# A nanobody against the strands and loops of a thioesterase domain

A surface that mixes charged and aromatic side chains poses an awkward problem: a partner must cover the rings without stripping water from charges it cannot satisfy. The target here, a thioesterase domain-containing protein from Pseudomonadota, offered such a surface to a nanobody. All structures and outcomes were computed predictions, and none was confirmed by experiment.

Target sequence: MNERLHKLQSSPYVSRMGVRFDDHGDELTAILPYDEWLIGNPLIPALHGGAIGAFMEITASAGLLAFTELAALPKPIDVAVDYLRPGKPQDVYARASITRQGSRVANVRVDAWQERRASPIASLHGHFLIKPIKSGD

Starting nanobody: QVQLVESGGGLVRTGGSLRLSCAASGSISSFYIVKWYRQAPGLQREWIATIFSNGSPYYASSVEGRFTGSRENEETVYLYLNNLEPEDTAVYYCEVIDYDGSVLYWGQGTQVTVSS

Predicted complex (target, then binder):
Amino acid sequence: MNERLHKLQSSPYVSRMGVRFDDHGDELTAILPYDEWLIGNPLIPALHGGAIGAFMEITASAGLLAFTELAALPKPIDVAVDYLRPGKPQDVYARASITRQGSRVANVRVDAWQERRASPIASLHGHFLIKPIKSGD
Amino acid sequence: QVQLVESGGGLVRTGGSLRLSCAASGSISSFYIVKWYRQAPGLQREWIATIFSNGSPYYASSVEGRFTGSRENEETVYLYLNNLEPEDTAVYYCEVIDYDGSVLYWGQGTQVTVSS
């Protein structure tokens, strides 16, 4: 786990949400701990879609930091979020996949789930501006 | 079907200690991330600890300094409860995320009762 991933986790925004990361083998797993303030629709109840979206964007940045040598935090260029089912009042898990990496832009997919990774509650697809640290640069 | 089994609860006096364990009842691919929760009567389930894949623990502020999590092996995790207070009285549950991302939930838990 590199310095920039630790810095991301310690940032006020990420810390306030309580997001944590586990880096093991070839996988980085993000955890959004459930809290009552994350409820967006109390009648169902369901987690706030914006919180799930923010969690997935954080996860995309974390994945890029974990799997790529970067000089700066990634910046979103554009993202699209598919909300597939309501989030239950439970923790949310996410993993990022780098679908393409150029010299300045990376394409990332994030799936968020609560019970099974294969049955996500939401998915994010996006382009992120990156600043790689190249060997010999 | 793999089941999670919590054990190690019991009745103790204030200031006492217990060791809880979370184990699989059968074969699993791996315990990747283990989480501990507790639920007191009439209250919502409260997260108290996470044991990450490398064995590192992370605690809720209400238990930090008193509770210590550790991983015994890929199928068993412990939670050491020290300096117990009556407010720690609850049913304690574990929850496991395996390496493939499946979340194993459980139903029974282990009762901890702290008398004054």
């Amino acid at each position: 786990m590199n310095e920039r991933l630790h810095k991301l986790q310690s940032s006020p925004y990420v810390s306030r949400m309580g997001v944590r990361f586990d880096d093991h083998g070839d996988e980085l797993t993000a955890i959004l701990p459930y809290d009552e303030w994350l409820i967006g629709n109390p009648l169902i109840p369901a987690l706030h879609g914006g919180a799930i979206g923010a969690f997935m964007e954080i996860t995309a940045s974390a994945g890029l930091l974990a799997f790529t040598e970067l000089a700066a935090l990634p910046k979103p260029i554009d993202v699209a979020v598919d909300y597939l089912r309501p989030g239950k009042p439970q923790d949310v898990y996410a993993r990022a996949s780098i679908t393409r990496q150029g010299s300045r832009v990376a394409n990332v997919r994030v799936d968020a789930w609560q019970e099974r990774r294969a049955s996500p509650i939401a998915s994010l697809h996006g382009h992120f501006l990156i600043k790689p640290i190249k060997s010999g640069d | 079907q793999v089941q999670l089994v919590e054990s190690g609860g019991g009745l103790v006096r204030t200031g006492g200690s217990l060791r809880l364990s979370c184990a699989a009842s059968g074969s699993i691919s791996s315990f990747y991330i283990v989480k501990w929760y507790r639920q007191a009567p009439g209250l919502q389930r409260e997260w108290i600890a996470t044991i990450f894949s490398n064995g590192s623990p992370y605690y809720a502020s209400s238990v930090e300094g008193r509770f210590t999590g550790s991983r015994e092996n890929e199928e068993t995790v412990y939670l050491y409860l020290n300096n117990l207070e009556p407010e720690d009285t609850a049913v304690y549950y574990c929850e496991v995320i395996d390496y493939d991302g499946s979340v194993l939930y459980w139903g029974q838990g282990t009762q901890v009762t702290v008398s004054s």

Numbering is sequential along each chain and follows no antibody scheme. Every change was made in the binder, and each mutant was compared with the incumbent, the best design up to that point.

## The target's D22 and the loop around E115

The first mutant combined Y32->K, F52->E, S53->K and V103->H, and ranked far worse. In the starting binder, Y32 and S53 hydrogen-bonded to target D22, F52 lay against target R20 and D22, and V103 paired its backbone with that of target E115. The mutant could not be placed reliably, so its contacts were unknown. Crowding new charges around D22 may have been costly, but no single change could be blamed.

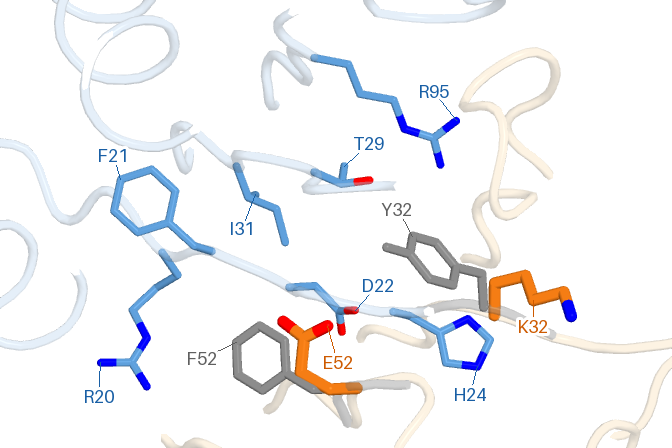
Y32->K and F52->E are overlaid on the earlier pose near target R20, D22 and H24, with old side chains gray, new ones orange and target residues blue. Here and below, any dashes link polar atoms that lie close in one sampled model; the text counts only contacts that most of the models share.

Y32->S alone ranked better and became the incumbent. The tyrosine had rested on target D22 and H24 and hydrogen-bonded to D22 and T29, whereas serine kept only a bond to D22. Binder F52 now reached target I31, and binder S53 bonded to the backbone of target D23. Target D91 lost a hydrogen bond from binder Y37 but also the nearby like charge of binder E95. The smaller side chain plausibly let the neighboring loop settle closer.

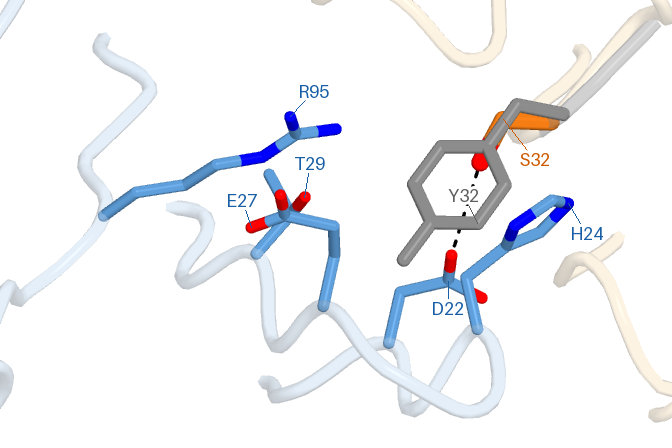
Y32->S is shown with target D22, H24 and T29.

With F31->Y, P57->T, G101->E and V103->A, the design ranked far worse. Binder F31 had only grazed target H24, and P57 had no lasting contact. In CDR3, the backbones of G101 and V103 had bonded to target W113 and E115, with the valine also covering target Y93. Disturbing that stretch was a plausible cause, although the mutant gave no dependable pose in which to check.

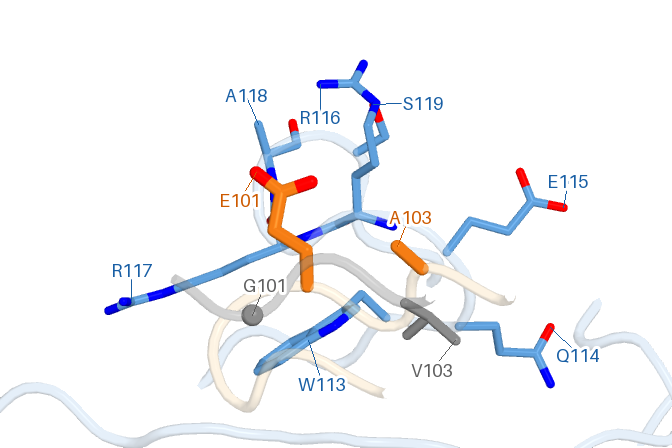
G101->E and V103->A are overlaid on the earlier pose beside target W113, E115 and R116.

F31->Y, F52->L and S102->G together ranked better, and all three were carried forward. Binder Y31 leaned on target H24 more fully than phenylalanine had, L52 kept target D22 and I31 but released R20, and position 102 still only brushed target E115. The binder also shifted: the backbones of its S30 and N54 gained bonds to target H24 and D22, its S32 let go of D22, and its I33 moved from target D22 and I31 to Y93. The gain may have come from this reseating as a whole.

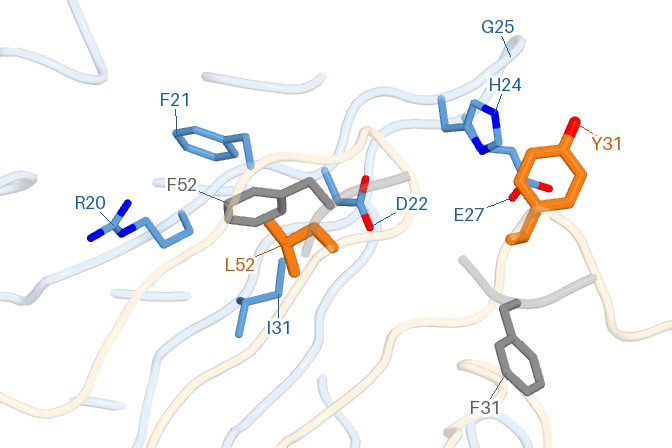
F52->L and F31->Y are shown with target R20, D22, H24 and I31.

## The D91 region and the H24 edge

A mutant carrying K35->N, Y58->R, G101->S and G102->S ranked far worse. Binder K35 had formed a salt bridge with target D91 and a hydrogen bond with Y93, while binder Y58 had lain across target R20 and P33 and bonded to D91. Both glycines had been marginal contacts. No trustworthy pose emerged, but asparagine cannot form that salt bridge, and an arginine beside target R20 might have been repelled.

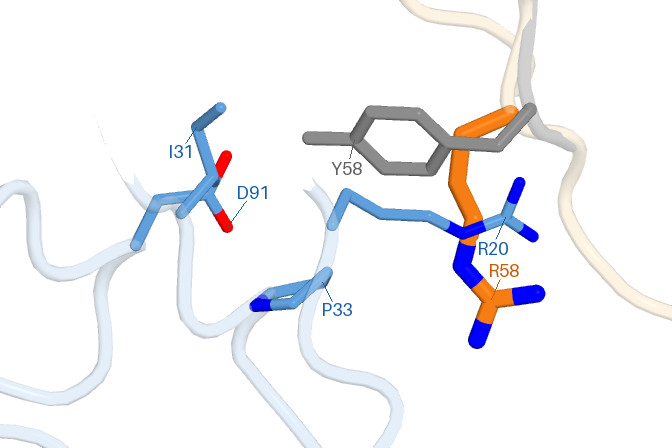
Y58->R is overlaid on the earlier pose among target R20, I31, P33 and D91.

P57->T left the ranking about the same and was not kept. Proline and threonine both just skimmed target R20, suggesting that the interface depended little on the rigid proline ring.

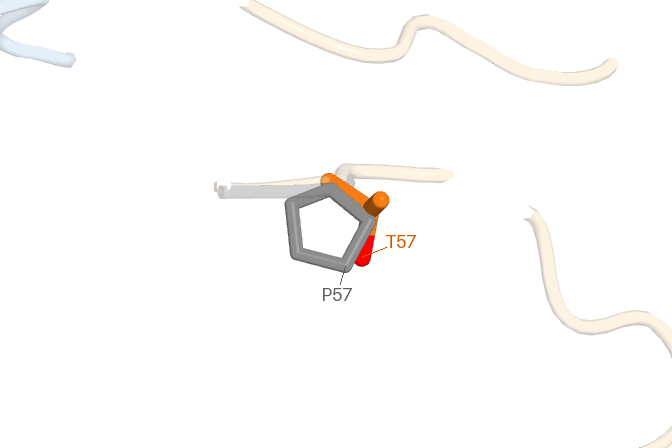
P57->T is shown with no target residue near enough to draw.

The combination of S30->D, Y58->F, Y99->A and G102->R ranked worse. Binder Y99 had nestled among target D22, T29, Y93 and W113, with hydrogen bonds to D22 and W113; alanine, in a shifted pose, offered only a backbone bond to target R95. Binder F58 retained target R20 but lost P33 and, lacking a hydroxyl, the bond to D91. Binder D30 lost the backbone bond to target H24, and R102 remained peripheral. The missing tyrosine contacts were a likely cost, though not an isolated one.

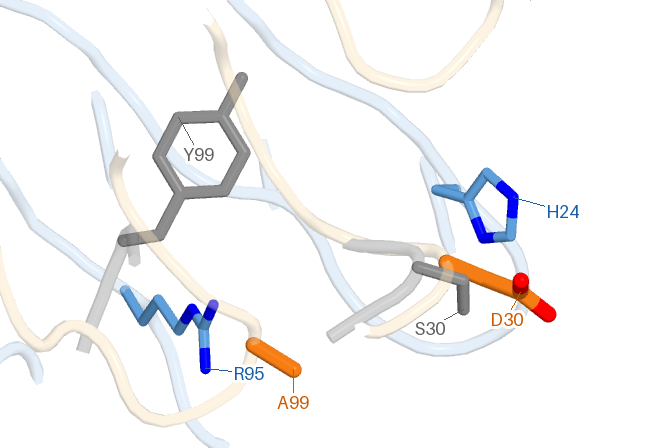
Y99->A and S30->D are shown near target H24 and R95, with the old binder overlaid on the new pose.

S30->A ranked about level with the incumbent, which stayed in place. The bond to target H24 came from the binder's backbone and survived, so the serine hydroxyl appeared dispensable.

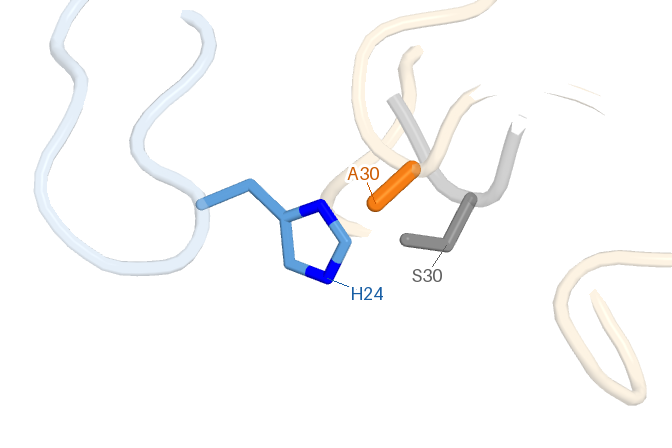
S30->A is shown beside target H24.

When S30->D, Y31->F, I33->N and G102->S were made together, the mutant ranked worse. Binder positions 30 and 31 both slipped to faint contact with target H24, and position 102 lost its slight touch on target E115. Binder N33 only grazed target D22 and Y93, whereas isoleucine had sat against Y93. A polar amide may be a poor substitute for hydrocarbon beside a ring, but the loosening at H24 could equally have mattered.

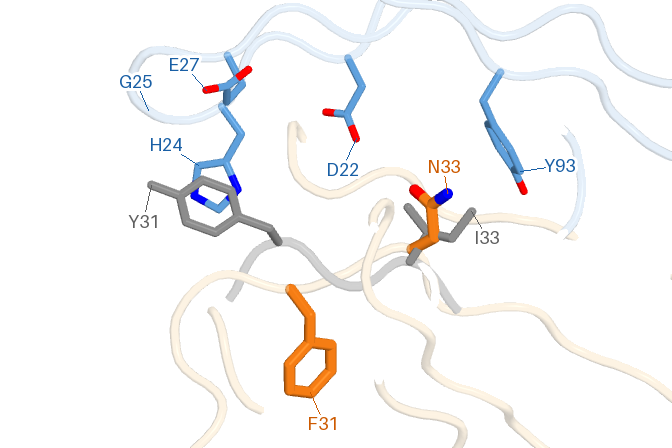
Y31->F and I33->N are shown with target D22, H24 and Y93.

## CDR2 and CDR3 across the strands

S56->G, P57->T, I97->V and G101->D produced a mutant that ranked better and took over as incumbent. The contacts explained little. Binder position 56 stayed clear of the target, 57 still skimmed target R20, 97 lost a faint contact with target Y93, and 101 remained at the fringe of target E115 and R116. Binder Y58 did gain contact with target I31, which hinted at an indirect effect of loop shape.

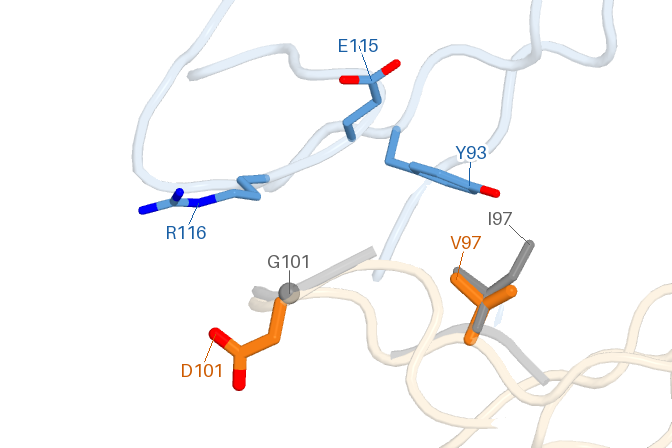
G101->D and I97->V are shown with target Y93, E115 and R116.

Next came S30->M, K35->R and Y58->D, which ranked far worse. Binder R35 preserved the lysine's bonds to target D91 and Y93, and M30 exchanged a backbone bond to target H24 for simple packing. Binder D58 gained a salt bridge with target R20 but gave up the tyrosine's broad contact with R20, I31, P33 and D91, including its hydrogen bond. An exposed ion pair probably could not repay that loss, although the other changes may have contributed.

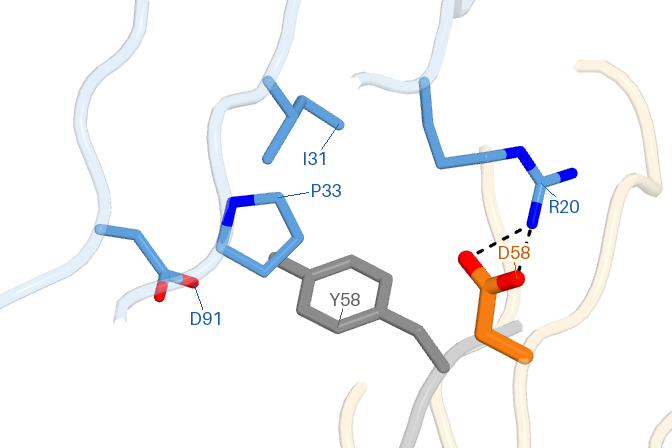
Y58->D is shown among target R20, I31, P33 and D91.

L104->S ranked worse. Neither residue held any lasting contact with the target, and the loss of a bond between binder S53 and target H24 was not a clear explanation. The leucine may have supported the conformation of CDR3 from within the nanobody.

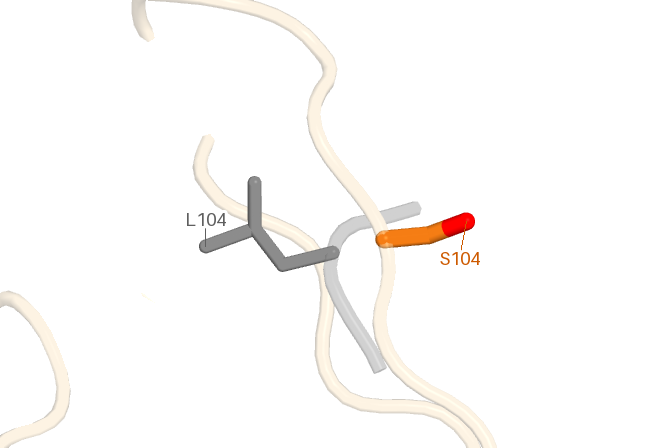
L104->S is shown with no target residue in drawing range.

The mutant with Y31->M, Y99->L and G102->E ranked far worse. Binder L99 still touched target T29 and Y93 but lost the tyrosine's packing and hydrogen bonds with D22 and W113. Binder M31 lay against target H24 and E27 instead of H24 and G25, and E102 replaced the glycine's backbone pairing with a different bond to the backbone of target E115. Binder L52 and Y58 also withdrew from target I31. The result again suggested a need for tyrosine at 99, without isolating it.

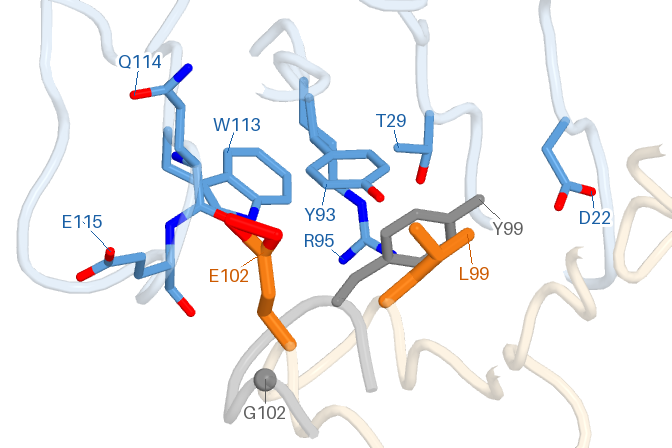
Y99->L and G102->E are shown with target D22, T29, Y93, W113 and E115.

## The target's turn from D22 to E27

Y31->R, I33->L and N54->D jointly ranked worse. Binder R31 left target H24 and G25 for a salt bridge with E27, which also brought it near the target's positive R95 and R117. Binder L33 made less contact with target Y93 than isoleucine had. Binder D54 lost the asparagine's bonds to target F21 and D23 and set a negative charge beside D22. Repulsion and lost contacts may have outweighed the new ion pair.

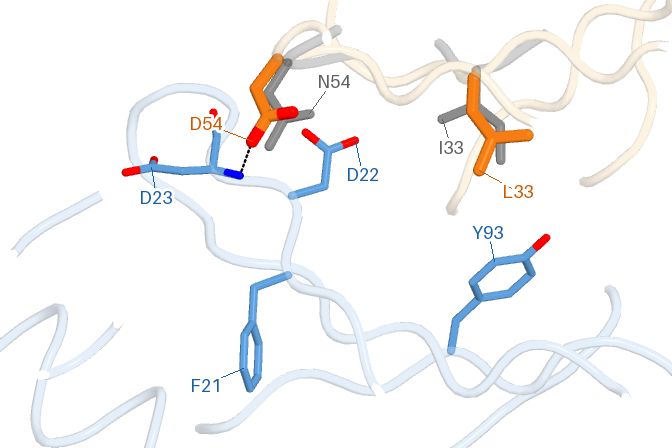
N54->D and I33->L are shown with target F21, D22, D23 and Y93.

S53->R made no appreciable difference to the ranking, and serine was retained. Arginine kept the backbone bond to target D22 and replaced the serine's side-chain bonds to D22 and H24 with salt bridges to D22 and E27. It also approached target R95, while binder S30 and Y31 lost their hold on H24. Gains and losses apparently cancelled.

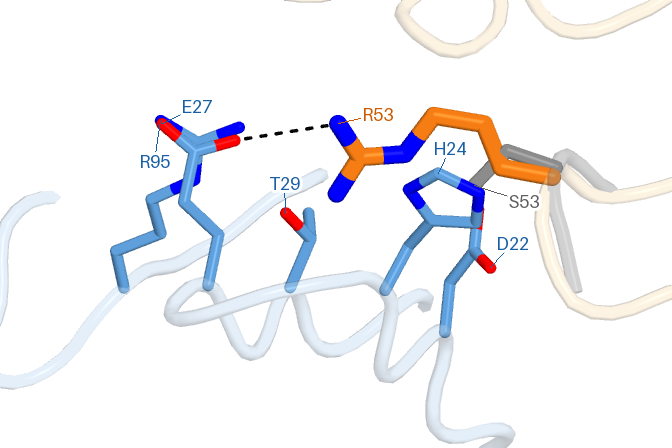
S53->R is shown with target D22, H24, E27 and R95.

Y31->Q ranked about the same and was not adopted. Glutamine traded the ring's contact with target H24 and G25 for contact with E27 and a hydrogen bond to R95, while binder S30 and S53 lost their bonds to H24. This edge seemed to accept more than one arrangement.

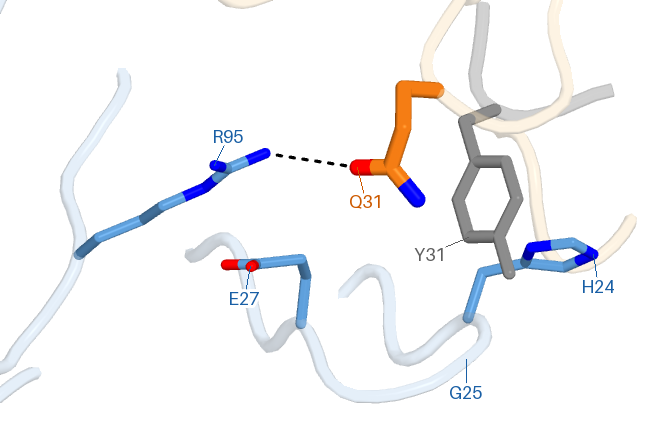
Y31->Q is shown with target H24, G25, E27 and R95.

After Y31->F, the ranking was essentially unchanged and the incumbent stood. Phenylalanine did not maintain the tyrosine's contact with target H24 and G25, and binder Y58 lost target I31. Neither contact therefore appeared essential.

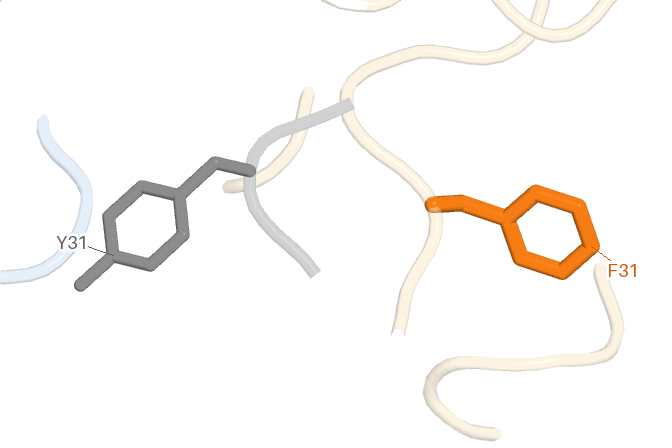
Y31->F is shown with the old binder overlaid on the new pose and no target residue near enough to draw.

## The interface as a whole

The best design carried F31->Y, Y32->S, F52->L, S56->G, P57->T, I97->V, G101->D and S102->G. It ranked far better than the start, and its interface was predicted with confidence.

Final nanobody: QVQLVESGGGLVRTGGSLRLSCAASGSISSYSIVKWYRQAPGLQREWIATILSNGGTYYASSVEGRFTGSRENEETVYLYLNNLEPEDTAVYYCEVVDYDDGVLYWGQGTQVTVSS

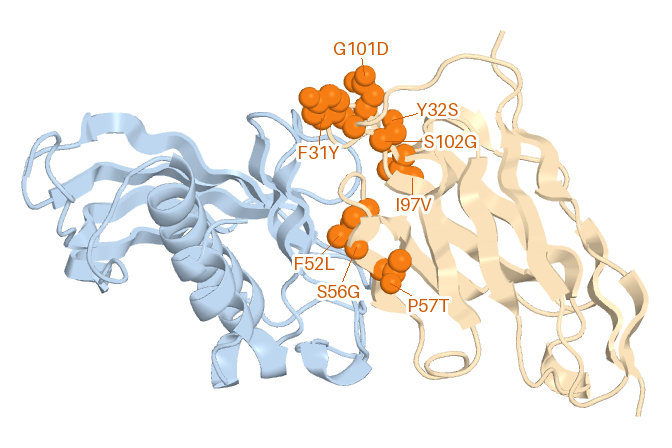
The final complex is shown with the target pale blue, the binder pale orange and side chains that differ from the start as orange spheres.

The predictions favored a binder with tyrosines at 58 and 99, each spreading a ring over the target's surface while hydrogen-bonding to an aspartate, D91 and D22 respectively. A positive side chain at binder position 35 also paired with target D91. Every mutant that replaced these residues ranked worse, though always in company with other changes.

Around target D22, the favored binder had serine rather than tyrosine at 32, a hydrophobic residue at 52 and hydrogen-bond donors at 53 and 54. Binder I33 covered target Y93. In CDR3, D100 and G102 paired their backbones with target R117 and E115, and D100 added a salt bridge to R117.

Binder positions 30, 31, 53 and 57 tolerated the single changes tried. The predictions argued against serine in place of binder L104 and, less directly, against aspartate at 30 or 54 and the loss of either central tyrosine. No mutant in which a substituted side chain formed a new salt bridge ranked better, so on this surface of mixed charge they favored broad packing and hydrogen bonds over extra ion pairs.